# Binding a loop and helices of a DUF222 protein

A leucine on a loop near the target's N terminus stands out at this site: the starting binder surrounds it with hydrophobic side chains and hydrogen-bonds to its backbone. The target is a DUF222 domain-containing protein from Actinomycetes, and the design is an 88-residue minibinder.

Target: MTRTPLLVELDEATLAAQRQRAATWLATLASLQTGYRQLLGRTVPLVGDPQVRTWLTELHDAARRHEAAVDEIAAGLDVRPAAPHRLTALTGAVLGLGRELAGQVQGLLAGGSGAAWRDLRQLTLSNLDSMSAFAVAEQLGLALGRPRAVDVAFRVVSEKSAHQLLLREVFLEFAADAVLHRRDV

Starting binder: MTRDKVYVESVANHLEYNVGFNDEQLEIAKKKLNELFKENREATYDEIKEKIRPILIDLTKRFVPGSEYERKLKIILAIANRALRALQ

Predicted complex (target, then binder):
């Protein structure tokens, strides 16, 4: 019937609909990122080990920059930034609560290990959720032909990938203390 | 042409960061992908996908050590495929 060339420009009605759907995704992304930043803010004061506290403070600072990066991506997609952020606090709190409850159950099953160590596991999951949502935003930038949004999203994902490794190594470094010796980070 | 340029730059970034292509390899990859898009302005998604695959297999054979070939080819194809689908 009809061939559809890949590189055909989209009409304005299609672009408007795609921007609205992208805005909805950016609201989800903002919510996940705010939840991760908030979890970091609760975890840092619980950490006794000075090196781990320094590293988590750096991740917390980065999480604030990544939260601001959502606005940069929205601007790059030509999406109105205020709409993505209005759902952020409520959705982020609900998602964070669900993970907190799961972490409490895991802590009970593992013998009641320390709060900071349990938070490290939740931080790895929350950073991964946020990282995946930023990666989807990169795809949306590709779909809409928006190189700034693609670049910003790519760089955030790259930073978060390095943070995943750091969080895993710290979580494992203190695992025997937490599980076998009932000590915290 | 903007969408094809965004595709090529994005794929190159992922080839560098996630696969380890160096600057010379990236320039070769970008050149081949840009030439493909220039020669196929009217092609459908499926037609471009079929033409990209042999380019990436060849580049992987040339640039990736044999011990890493199978693993990195999967990653290279996955990067290119998901980025191409976003243009659809």
């Amino acid at each position: 019937m009809t061939r559809t060339p890949l590189l055909v420009e989209l009409d304005e009605a299609t672009l408007a609909a795609q921007r609205q759907r992208a805005a909805t995704w950016l609201a989800t992304l903002a919510s996940l990122q705010t939840g991760y930043r908030q979890l970091l803010g609760r975890t840092v004061p619980l950490v006794g080990d000075p090196q781990v506290r320094t590293w988590l403070t750096e991740l917390h600072d980065a999480a604030r920059r990544h939260e601001a990066a959502v606005d940069e991506i929205a601007a790059g997609l030509d999406v109105r930034p205020a709409a993505p952020h209005r759902l952020t606090a409520l959705t982020g709190a609900v998602l964070g609560l669900g993970r907190e409850l799961a972490g409490q159950v895991q802590g009970l099953l593992a013998g009641g290990s320390g709060a900071a160590w349990r938070d490290l596991r939740q931080l790895t999951l929350s950073n991964l959720d946020s990282m995946s949502a930023f990666a989807v935003a990169e795809q949306l930038g590709l779909a809409l032909g928006r190189p700034r949004a693609v670049d910003v999203a790519f760089r955030v994902v790259s930073e978060k990938s390095a943070h995943q490794l750091l969080l895993r190594e710290v979580f494992l470094e203190f695992a025997a203390d937490a599980v076998l010796h009932r000590r915290d980070v | 042409m903007t969408r094809d340029k965004v595709y090529v730059e994005s794929v190159a970034n992922h080839l560098e960061y996630n696969v380890g292509f160096n600057d010379e390899q990236l320039e070769i990859a970008k050149k081949k992908l840009n030439e493909l898009f220039k020669e196929n302005r009217e092609a459908t998604y499926d037609e471009i996908k079929e033409k990209i695959r042999p380019i990436l297999i060849d580049l992987t054979k040339r640039f990736v050590p044999g011990s890493e070939y199978e693993r990195k080819l999967k990653i290279i194809l996955a990067i290119a495929n998901r980025a191409l689908r976003a243009l659809q």

All structures and changes in binding are computed predictions, unconfirmed by measurement. Each trial modifies the parent sequence, meaning the best design so far. Residues belong to the binder unless marked as the target's.

## Trial 1

The binder is changed by p.Arg3Trp, with no net effect predicted on binding. In helix 1, Arg3 hydrogen-bonds to the backbone of target Leu6 and Val8. Tryptophan instead bonds to the backbone of target Leu142 and Ala143 and lies against target Leu144 and Gly145. The exchange seems even, and the parent sequence stays.

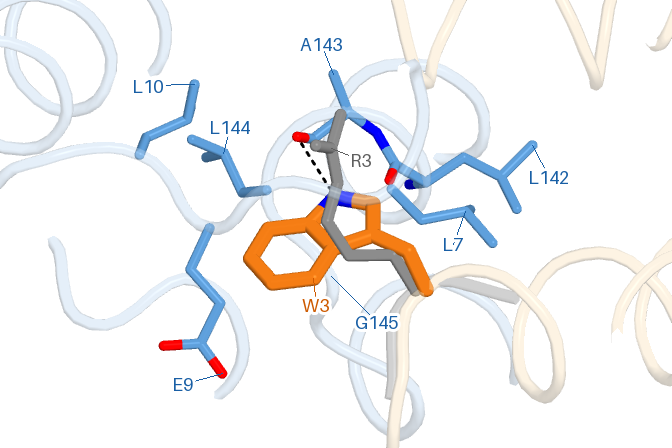
Substitution p.Arg3Trp, old side chain gray and new orange, with target residues including Leu142 to Gly145 in blue. Here and below, any dashes link polar atoms that lie close in one sampled model; a bond that most other predictions lack is treated as absent in the text.

## Trial 2

Taken on its own, p.Val6Phe appears to disfavor modelled binding. Val6, in helix 1, fits against target Leu142, Gly145 and Pro147. Phenylalanine loses the leucine contact, and Ala86 parts from target Ala143, suggesting that the ring is too bulky here. Valine stays.

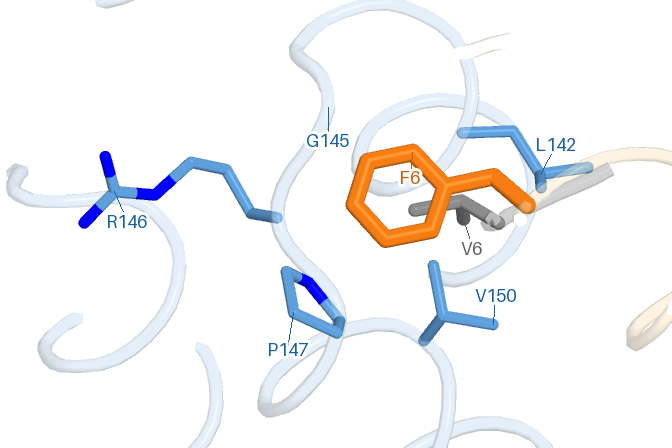
Substitution p.Val6Phe beside target Leu142, Gly145 and Pro147.

## Trial 3

For p.Ser10Tyr against this target, the prediction is essentially no effect. This helix 1 position trades a hydrogen bond to target Glu138 for one to target Gln139, and its packing spreads beyond target Leu142 to Glu138, Gln139 and Val150. The broader contact brings no evident benefit, so serine stays.

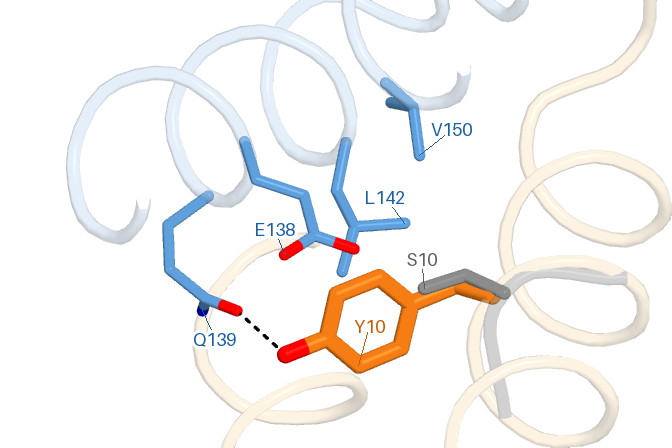
Substitution p.Ser10Tyr among target Glu138, Gln139, Leu142 and Val150.

## Trial 4

The binder is changed by p.Gln88Ala, and predicted binding is enhanced. Both versions of this terminal residue only graze target Leu6, so direct contact does not explain the result. The effect may be indirect, since Arg3 now meets target Gly145 and Ala86 meets target Gln139. This becomes the parent sequence.

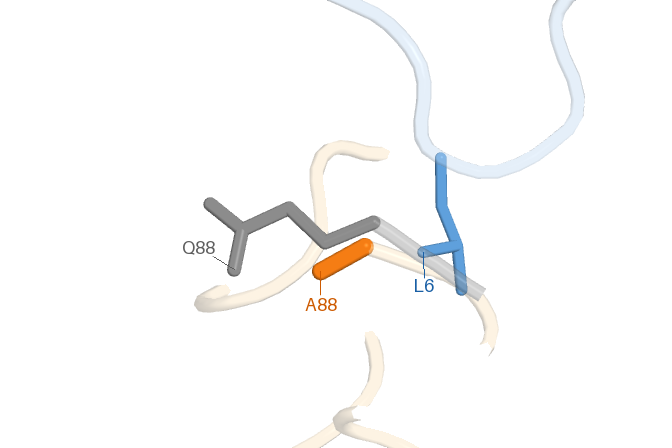
Substitution p.Gln88Ala near target Leu6.

## Trial 5

Taken together, p.His14Tyr, p.Ala43Met and p.Thr44Tyr appear to disfavor modelled binding strongly. Position 14 still engages target Glu138 and Phe154, and loop position 43 keeps its backbone bond to target Leu6. Tyr44 extends its packing from target Arg3 to Thr4 and Pro5, but that arginine loses its hydrogen bond to the Glu42 backbone and its salt bridge to Glu47. These polar losses may outweigh the packing. The variant is dropped.

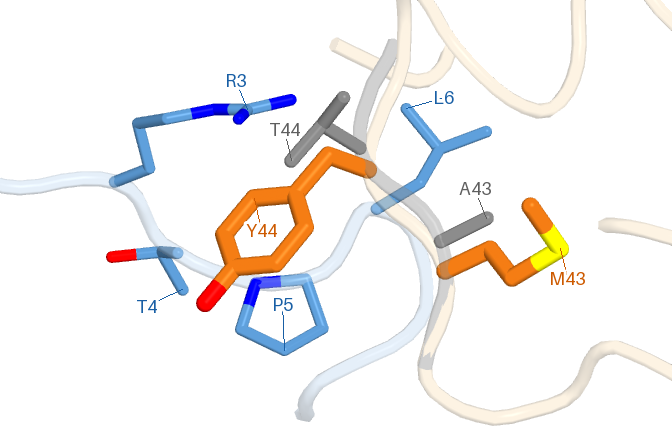
Substitutions p.Thr44Tyr and p.Ala43Met along target Arg3 to Leu6.

## Trial 6

For p.His14Tyr, p.Glu42Lys and p.Arg82Asn, the binding prediction is unfavorable. Tyr14 again keeps histidine's partners. Lys42 loses the backbone bond to target Arg3, perhaps through charge repulsion, while the shorter Asn82 in helix 4 gives up hydrogen bonding and packing with target Gln139. Either loss could matter, and the parent sequence stands.

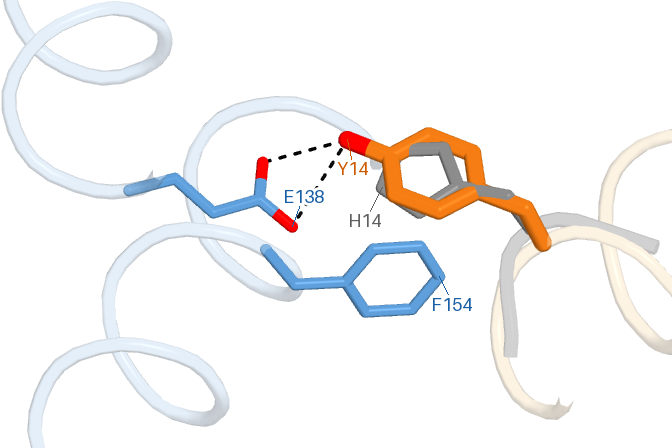
Substitution p.His14Tyr with target Glu138 and Phe154.

## Trial 7

The binder is changed by p.Asn13Gln, with no net effect on computed binding. Longer by a methylene, this helix 1 side chain still rests on target Phe154 and now hydrogen-bonds to target Asp151. Ser10 loses its bond to target Glu138, possibly cancelling the gain. The substitution is not adopted here.

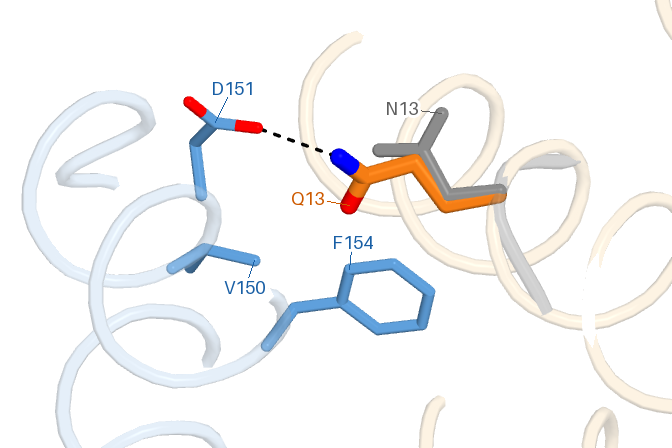
Substitution p.Asn13Gln beside target Asp151 and Phe154.

## Trial 8

Together, p.Arg3Ile, p.Asn13Leu and p.Arg41Val appear to disfavor predicted binding strongly. The complex cannot be modelled reliably, so its contacts are unknown. Previously Asn13 lay on target Phe154 and loop residue Arg41 grazed target Leu7. Isoleucine cannot reproduce arginine's side-chain hydrogen bonding to the target loop, but tryptophan was tolerated at position 3, so the cause remains open. None is kept.

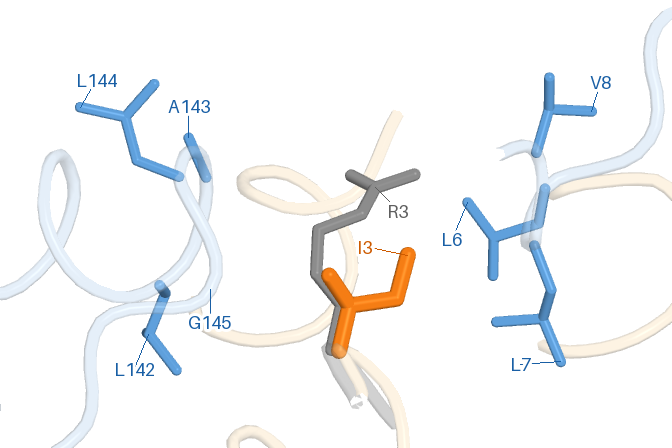
Substitution p.Arg3Ile with target Leu6 to Val8 and Leu142 to Gly145.

## Trial 9

For p.Asn13Val, p.Thr44Leu and p.Leu87Trp, the prediction is highly unfavorable. Val13 retains target Phe154, Leu44 adds target Thr4, and Trp87 in helix 4 reaches beyond target Leu6 to Leu7 and the Leu142 backbone. Yet Ser10 loses its bond to target Glu138, and Glu42 and Glu47 release target Arg3. As in trial 5, bulk at position 44 may displace that arginine. The parent sequence stays.

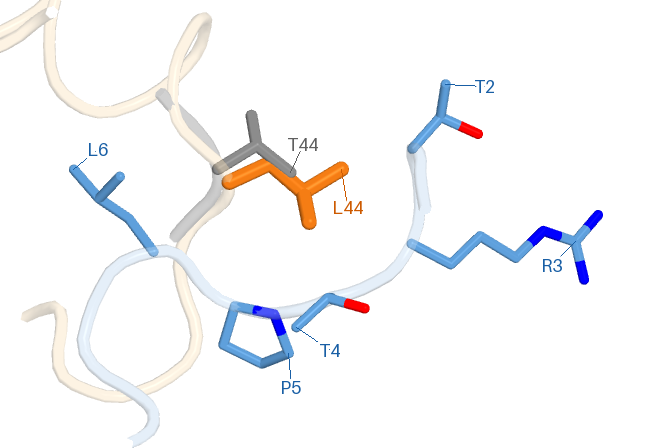
Substitution p.Thr44Leu along target Thr2 to Leu6.

## Trial 10

The binder is changed by p.Asn13Gln, p.His14Arg and p.Ala88Arg, and severe impairment is predicted. No dependable arrangement of the complex emerges. Since Gln13 alone was neutral, suspicion falls on the arginines: one replaces a compact ring against target Glu138 and Phe154, and the other adds charge near target Leu6. The variant is discarded.

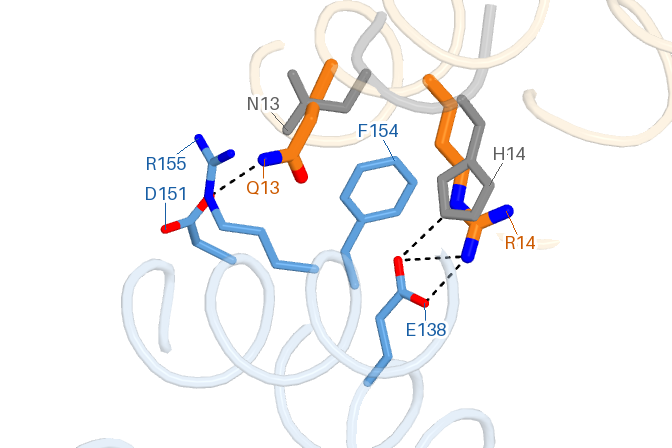
Substitutions p.His14Arg and p.Asn13Gln with target Glu138, Asp151, Phe154 and Arg155.

## Trial 11

Taken together, p.Asp4Glu, p.Asn13Gln and p.Arg82Tyr appear to favor modelled binding. Glu4 in helix 1 preserves contact with target Leu7, which Arg41 now joins. Gln13 adds its bond to target Asp151, while Tyr82 lies against target Gln139 without arginine's hydrogen bonds. Ser10 and Tyr17 also lose hydrogen bonds, so the contacts explain the gain poorly, and Gln13 alone was insufficient. All three enter the parent sequence.

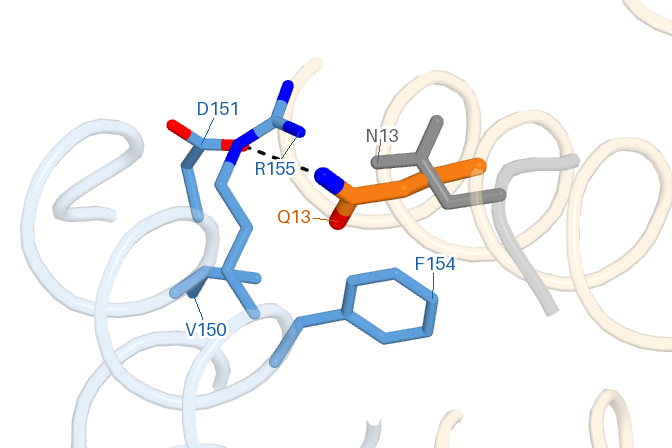
Substitution p.Asn13Gln near target Asp151, Phe154 and Arg155.

## Trial 12

For p.Glu42Ile, p.Tyr82Phe and p.Ala86Gly, the computed outcome is highly unfavorable. Ile42 keeps the backbone bond to target Arg3. However, Phe82 nearly loses target Gln139, and Gly86 scarcely reaches target Leu142 and Ala143. Glycine removes a packing methyl group and may also loosen helix 4. None is carried forward.

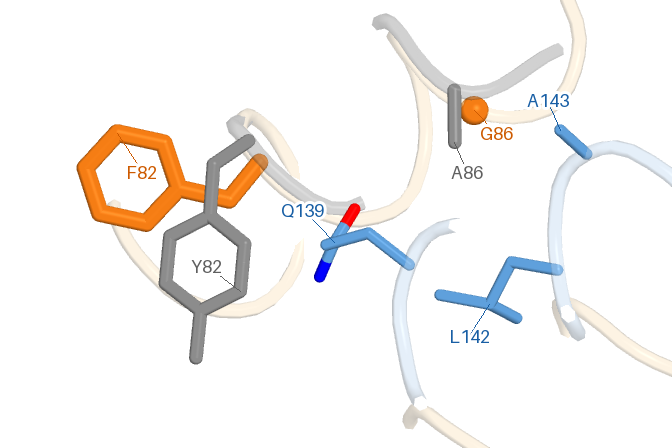
Substitutions p.Ala86Gly and p.Tyr82Phe facing target Gln139, Leu142 and Ala143.

## Trial 13

The binder is changed by p.Glu9Arg, p.Ala43Gly and p.Asn81Phe, and predicted binding is enhanced. Glu9 in helix 1 had no steady target partner, whereas Arg9 forms a salt bridge with target Asp151. Gly43 preserves the backbone bond to target Leu6, and position 81 in helix 4 makes no lasting contact either way. The charge reversal is a plausible contributor, though it is not isolated. This becomes the parent sequence.

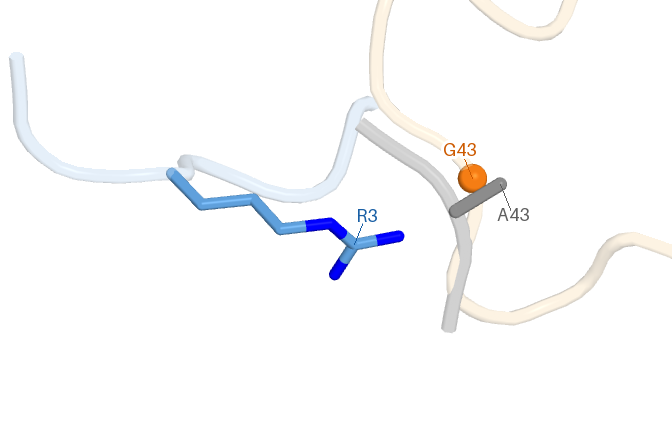
Substitution p.Ala43Gly near target Arg3.

## Trial 14

Together, p.Gln13Arg, p.Gly43Ala and p.Tyr82Arg appear to disfavor computed binding. Arg13 turns the hydrogen bond with target Asp151 into a salt bridge, while positions 43 and 82 retain target Leu6 and Gln139. The contacts offer no clear explanation, although Arg13 and Arg9, one helical turn apart, might repel each other. The parent sequence stands.

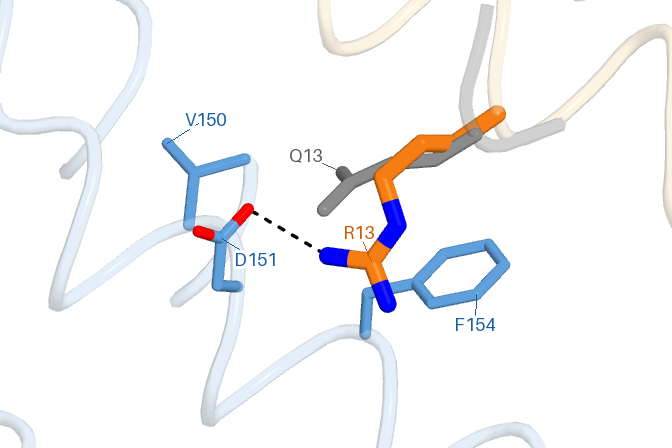
Substitution p.Gln13Arg beside target Val150, Asp151 and Phe154.

## Trial 15

For p.Thr44Leu, p.Glu47Trp and p.Leu87Val, the prediction is highly unfavorable. The binder cannot be placed with confidence, so only the old contacts guide us. Thr44 and Glu47 (helix 3) held target Arg3, and tryptophan cannot form that salt bridge. Valine may also fall short of target Leu6, which Leu87 reached. The variant is dropped.

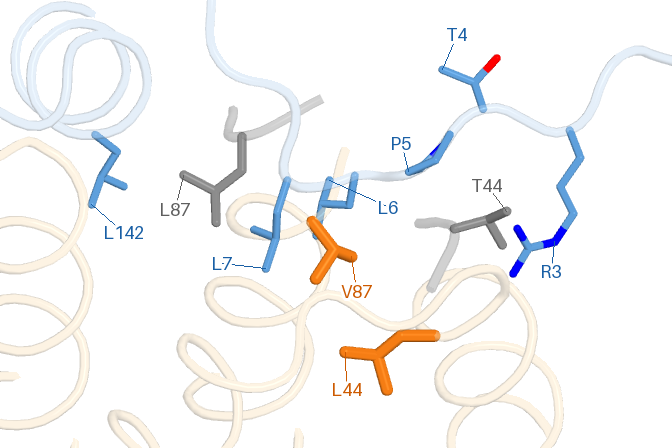
Substitutions p.Thr44Leu and p.Leu87Val, overlaid on the parent sequence's pose, with target Arg3 to Leu7 and Leu142.

## Trial 16

The binder is changed by p.Tyr17Phe, p.Ala83Ile and p.Leu87Phe, and a large impairment is predicted. Lacking the hydroxyl, Phe17 still touches target Phe154 and Ser158 but loses the bond to the latter's backbone. Ile83 and Phe87 gain packing against target Leu142, while Arg3 and Val6 leave target Gly145. A bulkier helix 4 may be nudging helix 1 aside. None is kept.

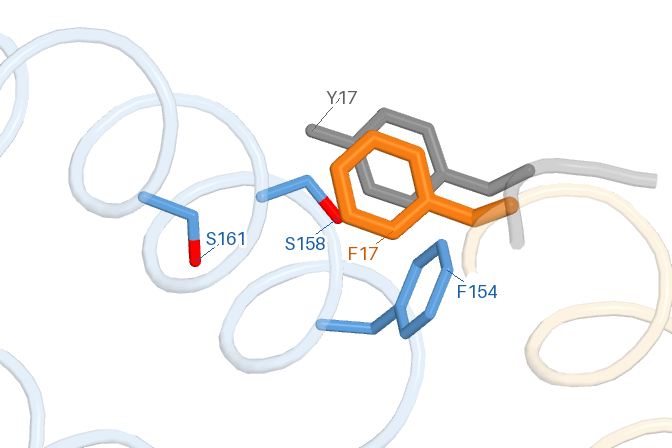
Substitution p.Tyr17Phe with target Phe154, Ser158 and Ser161.

## The resulting design

The best design comes from trial 13 and is predicted to bind far better than the start. It carries p.Asp4Glu, p.Glu9Arg, p.Asn13Gln, p.Ala43Gly, p.Asn81Phe, p.Arg82Tyr and p.Gln88Ala.

Final binder: MTREKVYVRSVAQHLEYNVGFNDEQLEIAKKKLNELFKENREGTYDEIKEKIRPILIDLTKRFVPGSEYERKLKIILAIAFYALRALA

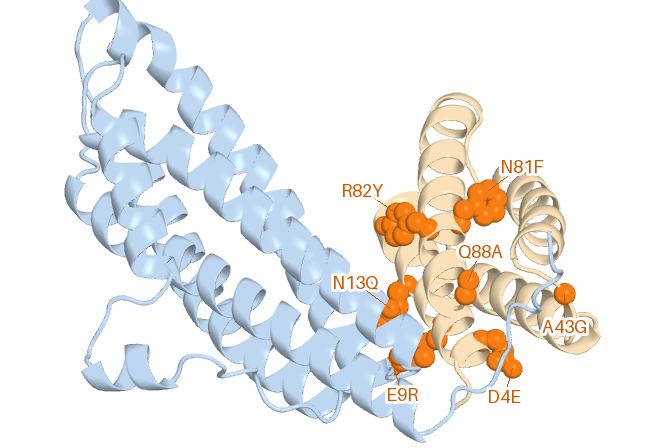
The final complex, target pale blue and binder pale orange, with side chains that differ from the start as orange spheres.

## What this target wants

At the target's loop, the predictions favor hydrophobic Tyr45, Ile48, Leu84 and Leu87 around target Leu6, whose backbone pairs with position 43. Target Arg3 suits a compact Thr44, an acidic Glu47 and a backbone bond from position 42.

Along the target's helices, they favor Arg9 and Gln13 as polar partners for target Asp151, His14 at target Glu138, and Tyr17 spanning target Phe154 and Ser158. Tyr82 covers target Gln139, while small nonpolar Val6 and Ala86, together with Arg3, fit the target stretch from Ala143 to Pro147.

The predictions argue against a large ring at position 6. Less certainly, because these changes came in groups, they also discourage enlarging Thr44, replacing His14, Glu47 or Leu87, and removing the Tyr17 hydroxyl or Ala86 methyl.